# Engineering a nanobody against a RelE/ParE family toxin

The surface covered by the nanobody was largely helical, with a hydrophobic patch bordered by charged and polar side chains. It belonged to a type II toxin-antitoxin system RelE/ParE family toxin from Hyphobacterium.

Target sequence: MPKVEYSERARANIKDIGRYTILNWGAQQADKYVGELLQRIEQAMEWPEGAPEIMIGDDIVRKLIIAHHVVYYSIEADRVLIRAILHFSQLPDRLRE

Starting nanobody: QVQLVESGGGLVQPGGSLRLSCAASGFTFRIKAMGWYRQAPGKQRELVARFISEIFPVYADSVKGRFTISGDNAKNTVYLQMNSLKPEDTAVYYCNAERYLRGIVGSYIEYWGQGTQVTVSS

Predicted complex (target, then binder):
């Protein structure tokens, strides 16, 4: 199975998701939600070619929808790189540039 | 085979600090979370801190702002820096690691350390 790695942007996204969940629903819910989100991402990356390639700006990436988030990733020679994790409400037009 | 080895416990005065370490032996396997639980005499074991995928820390309310979890992914080691210790922090502290089972969300194998005593007393 390919190694799943998280970019600095994706790591920051995960931290923001966790902090937001703590503020609204508490630490126990953040533990559950973040843990399950990451687990689902890594399970989906067992078959990373399952989603078609798309263009975002000059980048070729793939996307995966988990719960209320869109996960953007790319397949590289020795890994699957998670590039961003954005809530549906966070999908500004700038991802289309 | 995963083994968890704790260190860093001891006796300290109120207001003092301790740093716990937990090293997981075994390697390149998918530990998705490591953390610390504690159990005082006559009480249930409770979560202290968890470090999810070395990205997101979660803390119990009672330790937030005083304790910091950190990790070294290259060594499969997690640390708990405990500052501003209080008598109510006295407990046996257990390292925990979770390895998620493939294919089933929320299913996991747990590993536990032997525990290290932390005593906060005048």
């Amino acid at each position: 199975m390919p190694k799943v790695e998280y970019s600095e942007r994706a790591r920051a996204n995960i931290k923001d998701i966790g902090r937001y969940t703590i503020l609204n629903w508490g630490a126990q819910q953040a533990d559950k939600y973040v843990g399950e989100l990451l687990q689902r991402i890594e399970q989906a990356m067992e078959w990373p070619e399952g989603a078609p390639e798309i263009m975002i700006g000059d980048d070729i990436v793939r996307k995966l929808i988990i719960a209320h988030h869109v996960v953007y990733y790319s397949i590289e020679a020795d890994r699957v790189l998670i590039r961003a994790i954005l809530h549906f409400s966070q999908l500004p037009d700038r991802l289309r540039e | 085979q995963v083994q968890l080895v704790e260190s860093g416990g001891g006796l300290v005065q109120p207001g003092g600090s301790l740093r716990l370490s937990c090293a997981a032996s075994g390697f390149t396997f998918r530990i998705k979370a490591m953390g610390w639980y504690r159990q005082a005499p006559g009480k249930q074991r409770e979560l202290v801190a968890r470090f999810i995928s070395e990205i997101f820390p979660v803390y119990a309310d009672s330790v937030k702002g005083r304790f910091t979890i950190s990790g070294d992914n290259a060594k499969n080691t997690v640390y708990l820096q405990m500052n501003s210790l209080k008598p109510e922090d006295t407990a046996v502290y257990y390292c925990n690691a979770e390895r998620y089972l493939r294919g089933i969300v929320g299913s996991y194998i747990e590993y536990w350390g032997q525990g290290t005593q932390v005593t906060v007393s005048s």

Residues are numbered sequentially along each chain, not by an antibody scheme. Of the nanobody's three binding loops, CDR2 covered the patch around target Ile14, Ile22 and Val34, CDR1 reached target Glu42, and CDR3 lay along the helix bearing target Gln39. All structures and binding outcomes here were predicted by computer, not measured.

## Trial 1: Phe56 and Tyr100

Changing binder Phe56 to Asn and Tyr100 to Ile sent computed binding sharply down. Phe56 had rested against target Gly18, Ile22, Ala30 and Val34, and Tyr100 against Gln39. The variant could not be placed reliably. A small amide probably suited the hydrophobic patch poorly, although either lost ring could have contributed. The starting design remained the current lead.

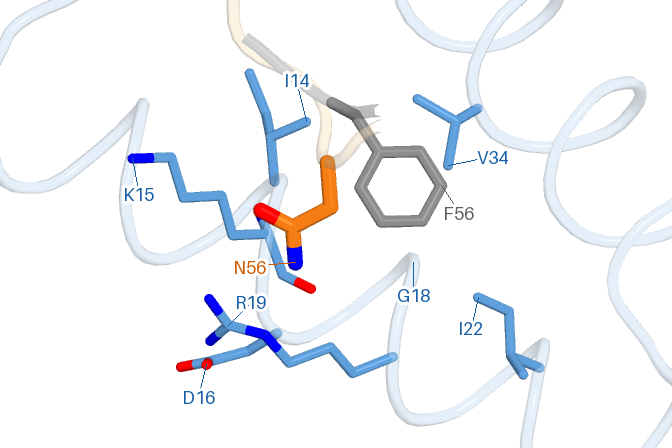
Phe56 to Asn, overlaid on the earlier pose near target Gly18, Ile22 and Val34, with the old side chain gray, the new one orange and target residues blue. In every panel, a dashed line is a polar contact in that particular model; only those that persist from model to model count as bonds in the text.

## Trial 2: Glu54 and Ile104

Together, Glu54 to Gln and Ile104 to Thr improved the modelled interface, and both were carried forward. Position 54 only grazed target Arg11 before and after. Position 104 lost a backbone hydrogen bond to target Gln39, while binder Arg30 gained packing against target Glu42. That new contact may have helped, but neither substitution could be credited alone.

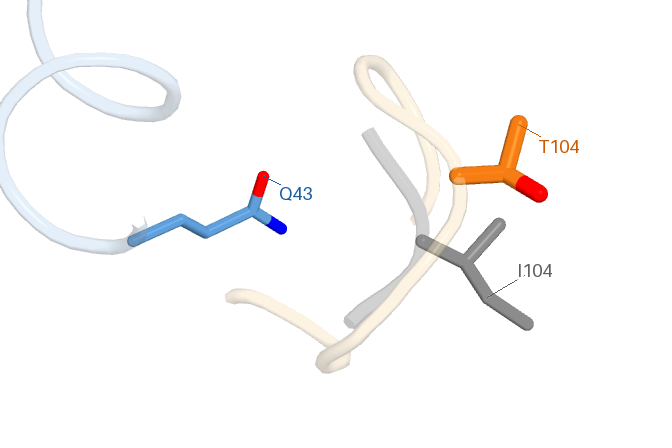
Ile104 to Thr beside target Gln43.

## Trial 3: Arg102

Arg102 to Asn left computed binding essentially unchanged and was not adopted. The arginine in CDR3 had formed a salt bridge with target Glu46, whereas asparagine merely brushed Gln43. The ion pair apparently added little, as often happens when charged groups can interact with water instead.

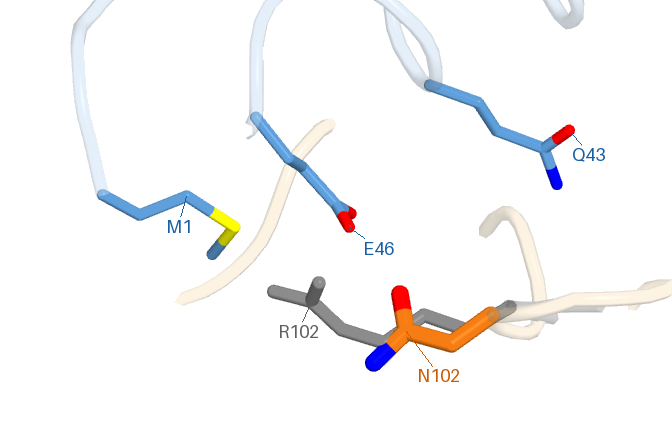
Arg102 to Asn with target Met1, Gln43 and Glu46.

## Trial 4: Ile52 and Leu101

The variant combining Ile52 to Val with Leu101 to Phe ranked worse than the current lead, and its binding geometry was uncertain. Ile52 had packed against target Asp31 and Val34, while Leu101 had made only glancing contact with Gln39 and Gln43. Valine, one carbon smaller, may have loosened the packing, or the phenyl ring may have been hard to accommodate.

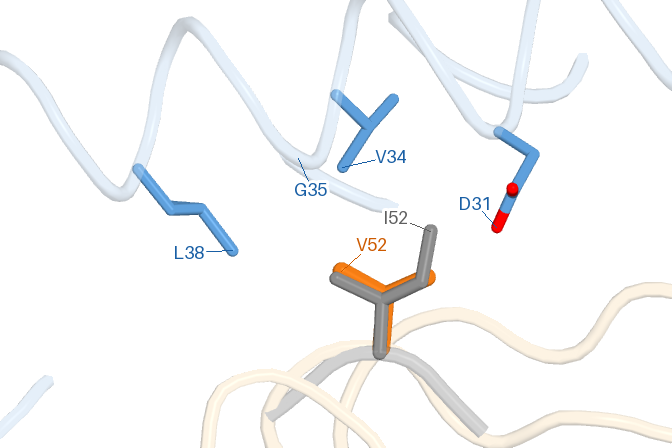
Ile52 to Val near target Asp31, Val34 and Gly35.

## Trial 5: Ile52 and Ser53

Ile52 to Ala with Ser53 to Thr was predicted to weaken binding greatly, and no dependable pose emerged. Alanine removed most of the side chain that had met target Asp31 and Val34, and threonine added a branch near target Leu38. Both trials that shortened Ile52 thus suggested a need for its bulk, though each included a second substitution.

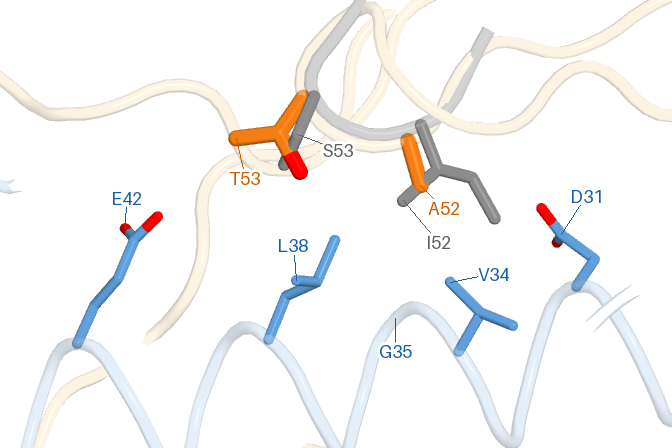
Ile52 to Ala and Ser53 to Thr with target Asp31, Val34 and Leu38.

## Trial 6: Arg50 and Val58

With Arg50 to Pro and Val58 to Thr, the modelled interface deteriorated severely. Both original residues had lain against target Asp31, with Arg50 also forming a salt bridge to it. The variant had no trustworthy placement. Proline removed the positive charge and may have distorted the backbone, but its effect could not be separated from that of threonine.

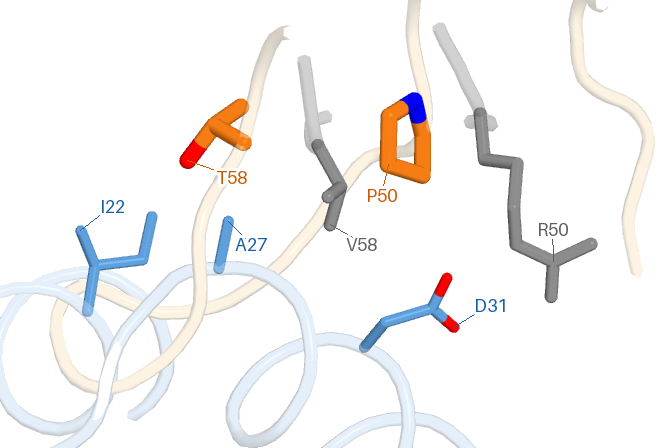
Arg50 to Pro and Val58 to Thr, overlaid on the earlier pose near target Ile22, Ala27 and Asp31.

## Trial 7: Val58

Val58 to His ranked about level with the current lead, which was retained. Histidine preserved the packing against target Asp31 and added a hydrogen bond to it. The position therefore tolerated a larger, more polar residue, although the new bond perhaps only repaid the cost of displacing water.

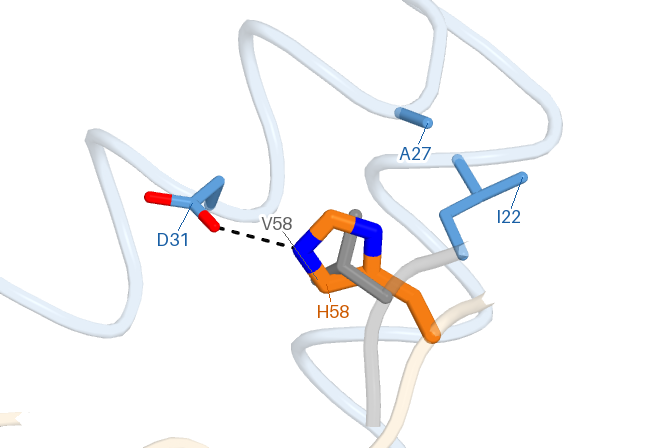
Val58 to His beside target Ile22, Ala27 and Asp31.

## Trial 8: Ser53

Ser53 to Asn was predicted to strengthen binding and became part of the current lead. Serine had scarcely reached target Leu38, whereas the longer asparagine packed against it. Better filling of this space seemed to outweigh the loss of packing between binder Arg30 and target Glu42.

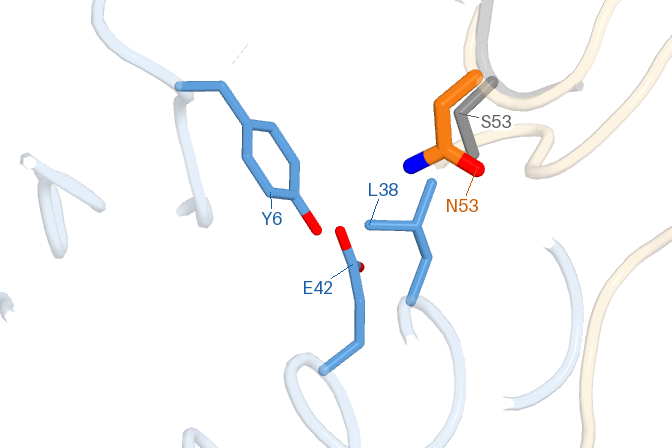
Ser53 to Asn among target Tyr6, Leu38 and Glu42.

## Trial 9: Ile55 and Arg102

Computed binding fell steeply when Ile55 to Lys was paired with Arg102 to His, and the complex could not be modelled with confidence. Ile55 had nestled among target Tyr6, Arg11, Ile14 and Lys15, while Arg102 had paired with Glu46. Because that salt bridge had appeared dispensable in trial 3, the lysine was the likelier cause.

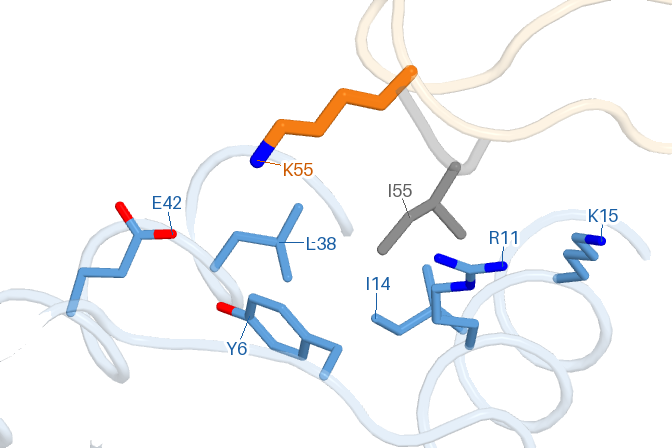
Ile55 to Lys with target Tyr6, Arg11, Ile14 and Lys15.

## Trial 10: Ile55

Ile55 to Arg, made alone, ranked far worse and also gave no reliable pose. Isoleucine had offered a compact nonpolar surface to target Tyr6 and Ile14, and presumably to the hydrocarbon stems of Arg11 and Lys15. Arginine probably spoiled this fit while bringing a positive charge close to two others.

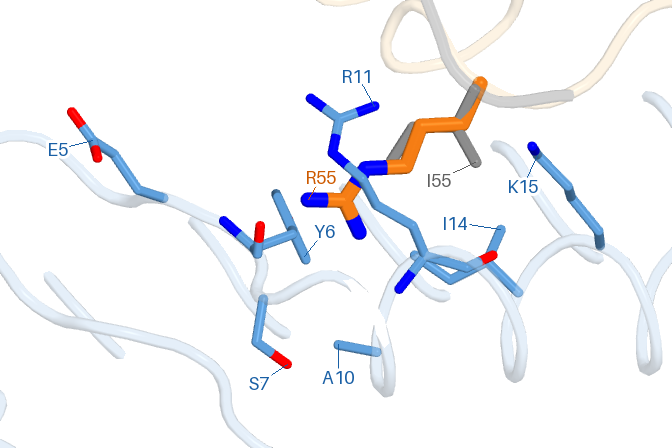
Ile55 to Arg, overlaid on the earlier pose near target Tyr6, Arg11, Ile14 and Lys15.

## Trial 11: Val105

Val105 to Ser was predicted to boost binding and was carried forward. Valine had leaned on target Glu36 and Arg40, whereas serine only skimmed Gln43, so the benefit probably came from a resettling of CDR3. Binder Tyr100 gained packing against target Leu38, as did Leu101 against Gln39, and binder Gly103 gained a backbone hydrogen bond to Glu46. In exchange, backbone bonds from binder Leu101 to Gln43 and from Gly106 to Gln39 were lost.

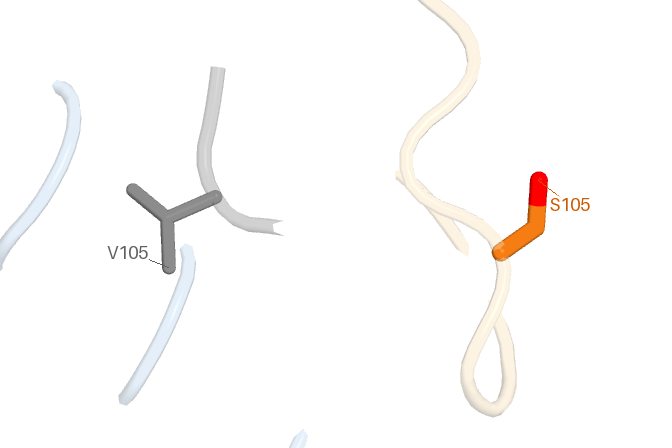
Val105 to Ser, with the earlier binder overlaid on the new pose.

## Trial 12: Tyr100

Tyr100 to Arg made the modelled interface much worse. The tyrosine had spanned target Leu38, Gln39 and Glu42, but arginine engaged only Gln39, through packing and a hydrogen bond. Neighboring Leu101 also lost its hold on Gln39. A new hydrogen bond from binder Asn53 to target Glu42 evidently did not make up for the ring's broad contact.

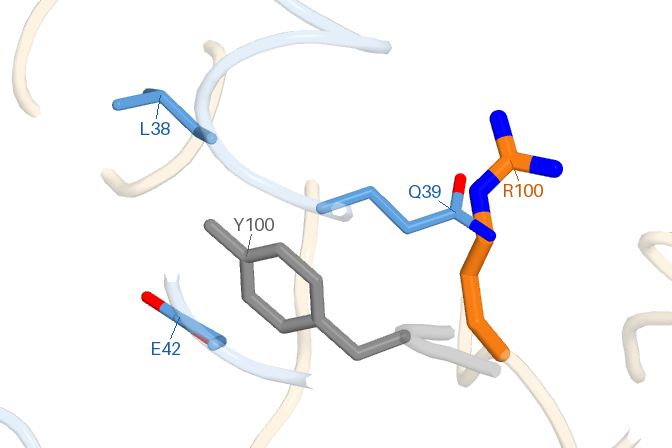
Tyr100 to Arg beside target Leu38, Gln39 and Glu42.

## Trial 13: Lys32

Lys32 to Arg, in CDR1, was predicted to diminish binding. Lysine had packed against target Gly35 and hydrogen-bonded to its backbone, whereas arginine bonded to Gln39. Binder Ser107 gained a backbone bond to Gln39, but Leu101 lost its contacts there and Tyr100 came away from target Leu38. With charge conserved, the bulkier guanidinium group may have disturbed the adjacent CDR3 loop.

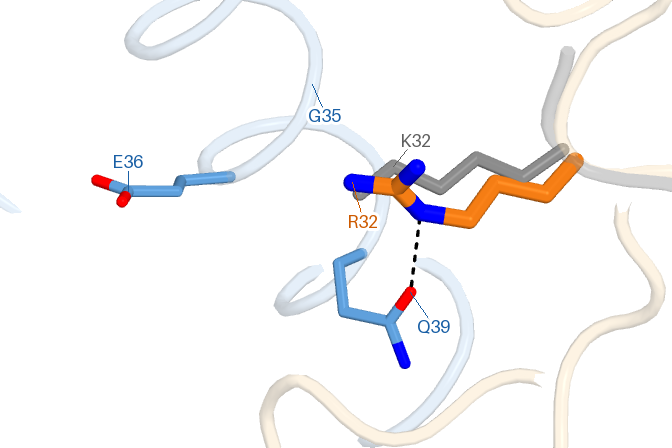
Lys32 to Arg near target Gly35, Glu36 and Gln39.

## Trial 14: Tyr100

Tyr100 to Asn ranked far below the current lead. The packing against target Leu38, Gln39 and Glu42 disappeared, and asparagine, probably too short, made no lasting contact. Binder Lys32 and Asn53 gained polar interactions with target Glu42, but packing from Arg30 to target Val4 and from Val58 to target Ala27 was lost, suggesting a shift across the interface.

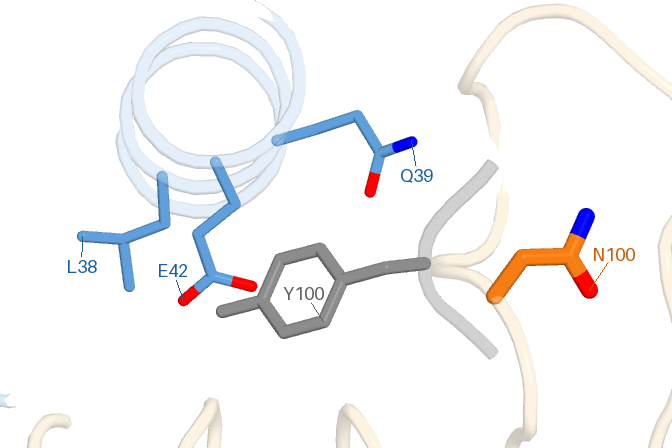
Tyr100 to Asn with target Leu38, Gln39 and Glu42.

## Trial 15: Ser107

After Ser107 to Gly, computed binding held about steady, and the current lead kept its serine. Neither residue touched the target consistently, which probably explained why removing the hydroxymethyl group mattered so little.

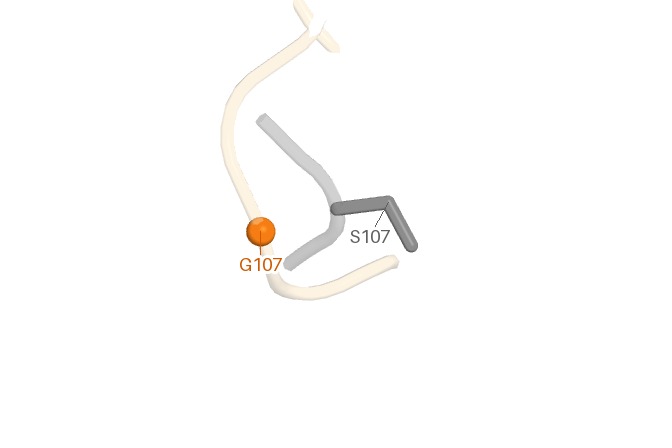
Ser107 to Gly, with no target residue close enough to be drawn.

## Trial 16: Tyr100

Tyr100 to Gly was predicted to weaken binding severely. Glycine had no side chain to lay across target Leu38, Gln39 and Glu42. Although binder Asn53 again bonded to Glu42, backbone hydrogen bonds from Leu101 to target Gln39 and from Gly103 to target Gln43 vanished. The ring may therefore also have braced its own loop.

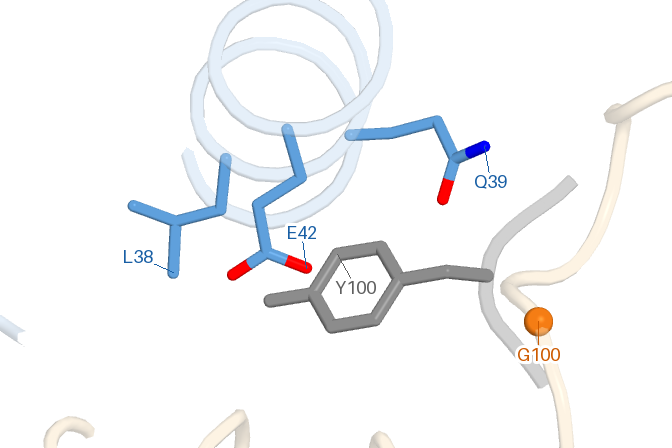
Tyr100 to Gly near target Leu38, Gln39 and Glu42.

## Trial 17: Tyr100

Tyr100 to Phe made no appreciable difference to the ranking, so tyrosine stayed. Phenylalanine covered the same target residues, Leu38, Gln39 and Glu42. Set beside the arginine, asparagine and glycine variants, this result implied that the aromatic ring mattered and its hydroxyl was dispensable.

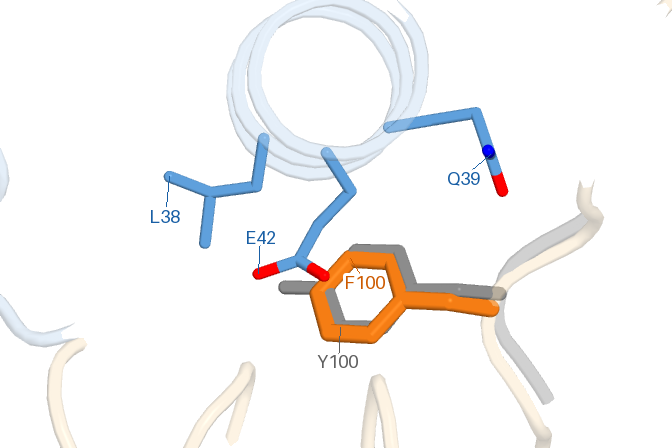
Tyr100 to Phe alongside target Leu38, Gln39 and Glu42.

## The resulting design

The best design was the lead established in trial 11, which ranked far better than the start and had a confidently predicted interface. It carried Ser53 to Asn, Glu54 to Gln, Ile104 to Thr and Val105 to Ser.

Final nanobody: QVQLVESGGGLVQPGGSLRLSCAASGFTFRIKAMGWYRQAPGKQRELVARFINQIFPVYADSVKGRFTISGDNAKNTVYLQMNSLKPEDTAVYYCNAERYLRGTSGSYIEYWGQGTQVTVSS

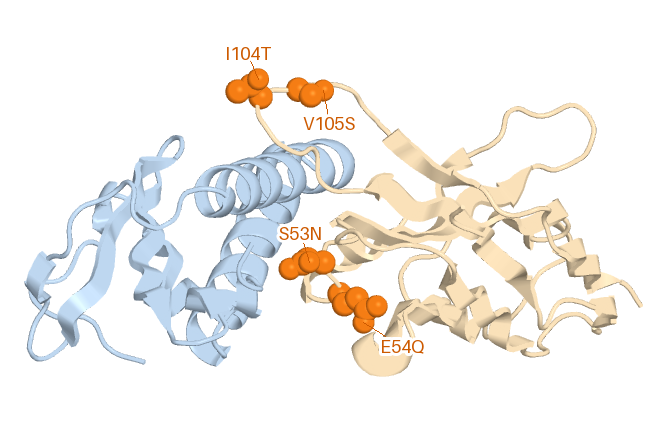
The final complex, with the target pale blue, the binder pale orange and side chains that differ from the start as orange spheres.

The predictions favored a hydrophobic CDR2 surface, with Ile55 against target Tyr6 and Ile14, Phe56 against Ile22 and Val34, and Ile52 against Val34, flanked by Arg50 pairing with target Asp31. The evidence for binder positions 50, 52 and 56 came only from double substitutions. Along the helix bearing target Gln39, the preferred binder had an aromatic ring at 100, asparagine at 53 to reach Leu38, lysine at 32 to meet Gly35, and serine rather than valine at 105. Positions 58, 102 and 107 each tolerated the single substitution tried there.

The predictions argued against a positive charge at binder position 55, arginine at 32, and any loss of the ring at 100, even in return for new hydrogen bonds.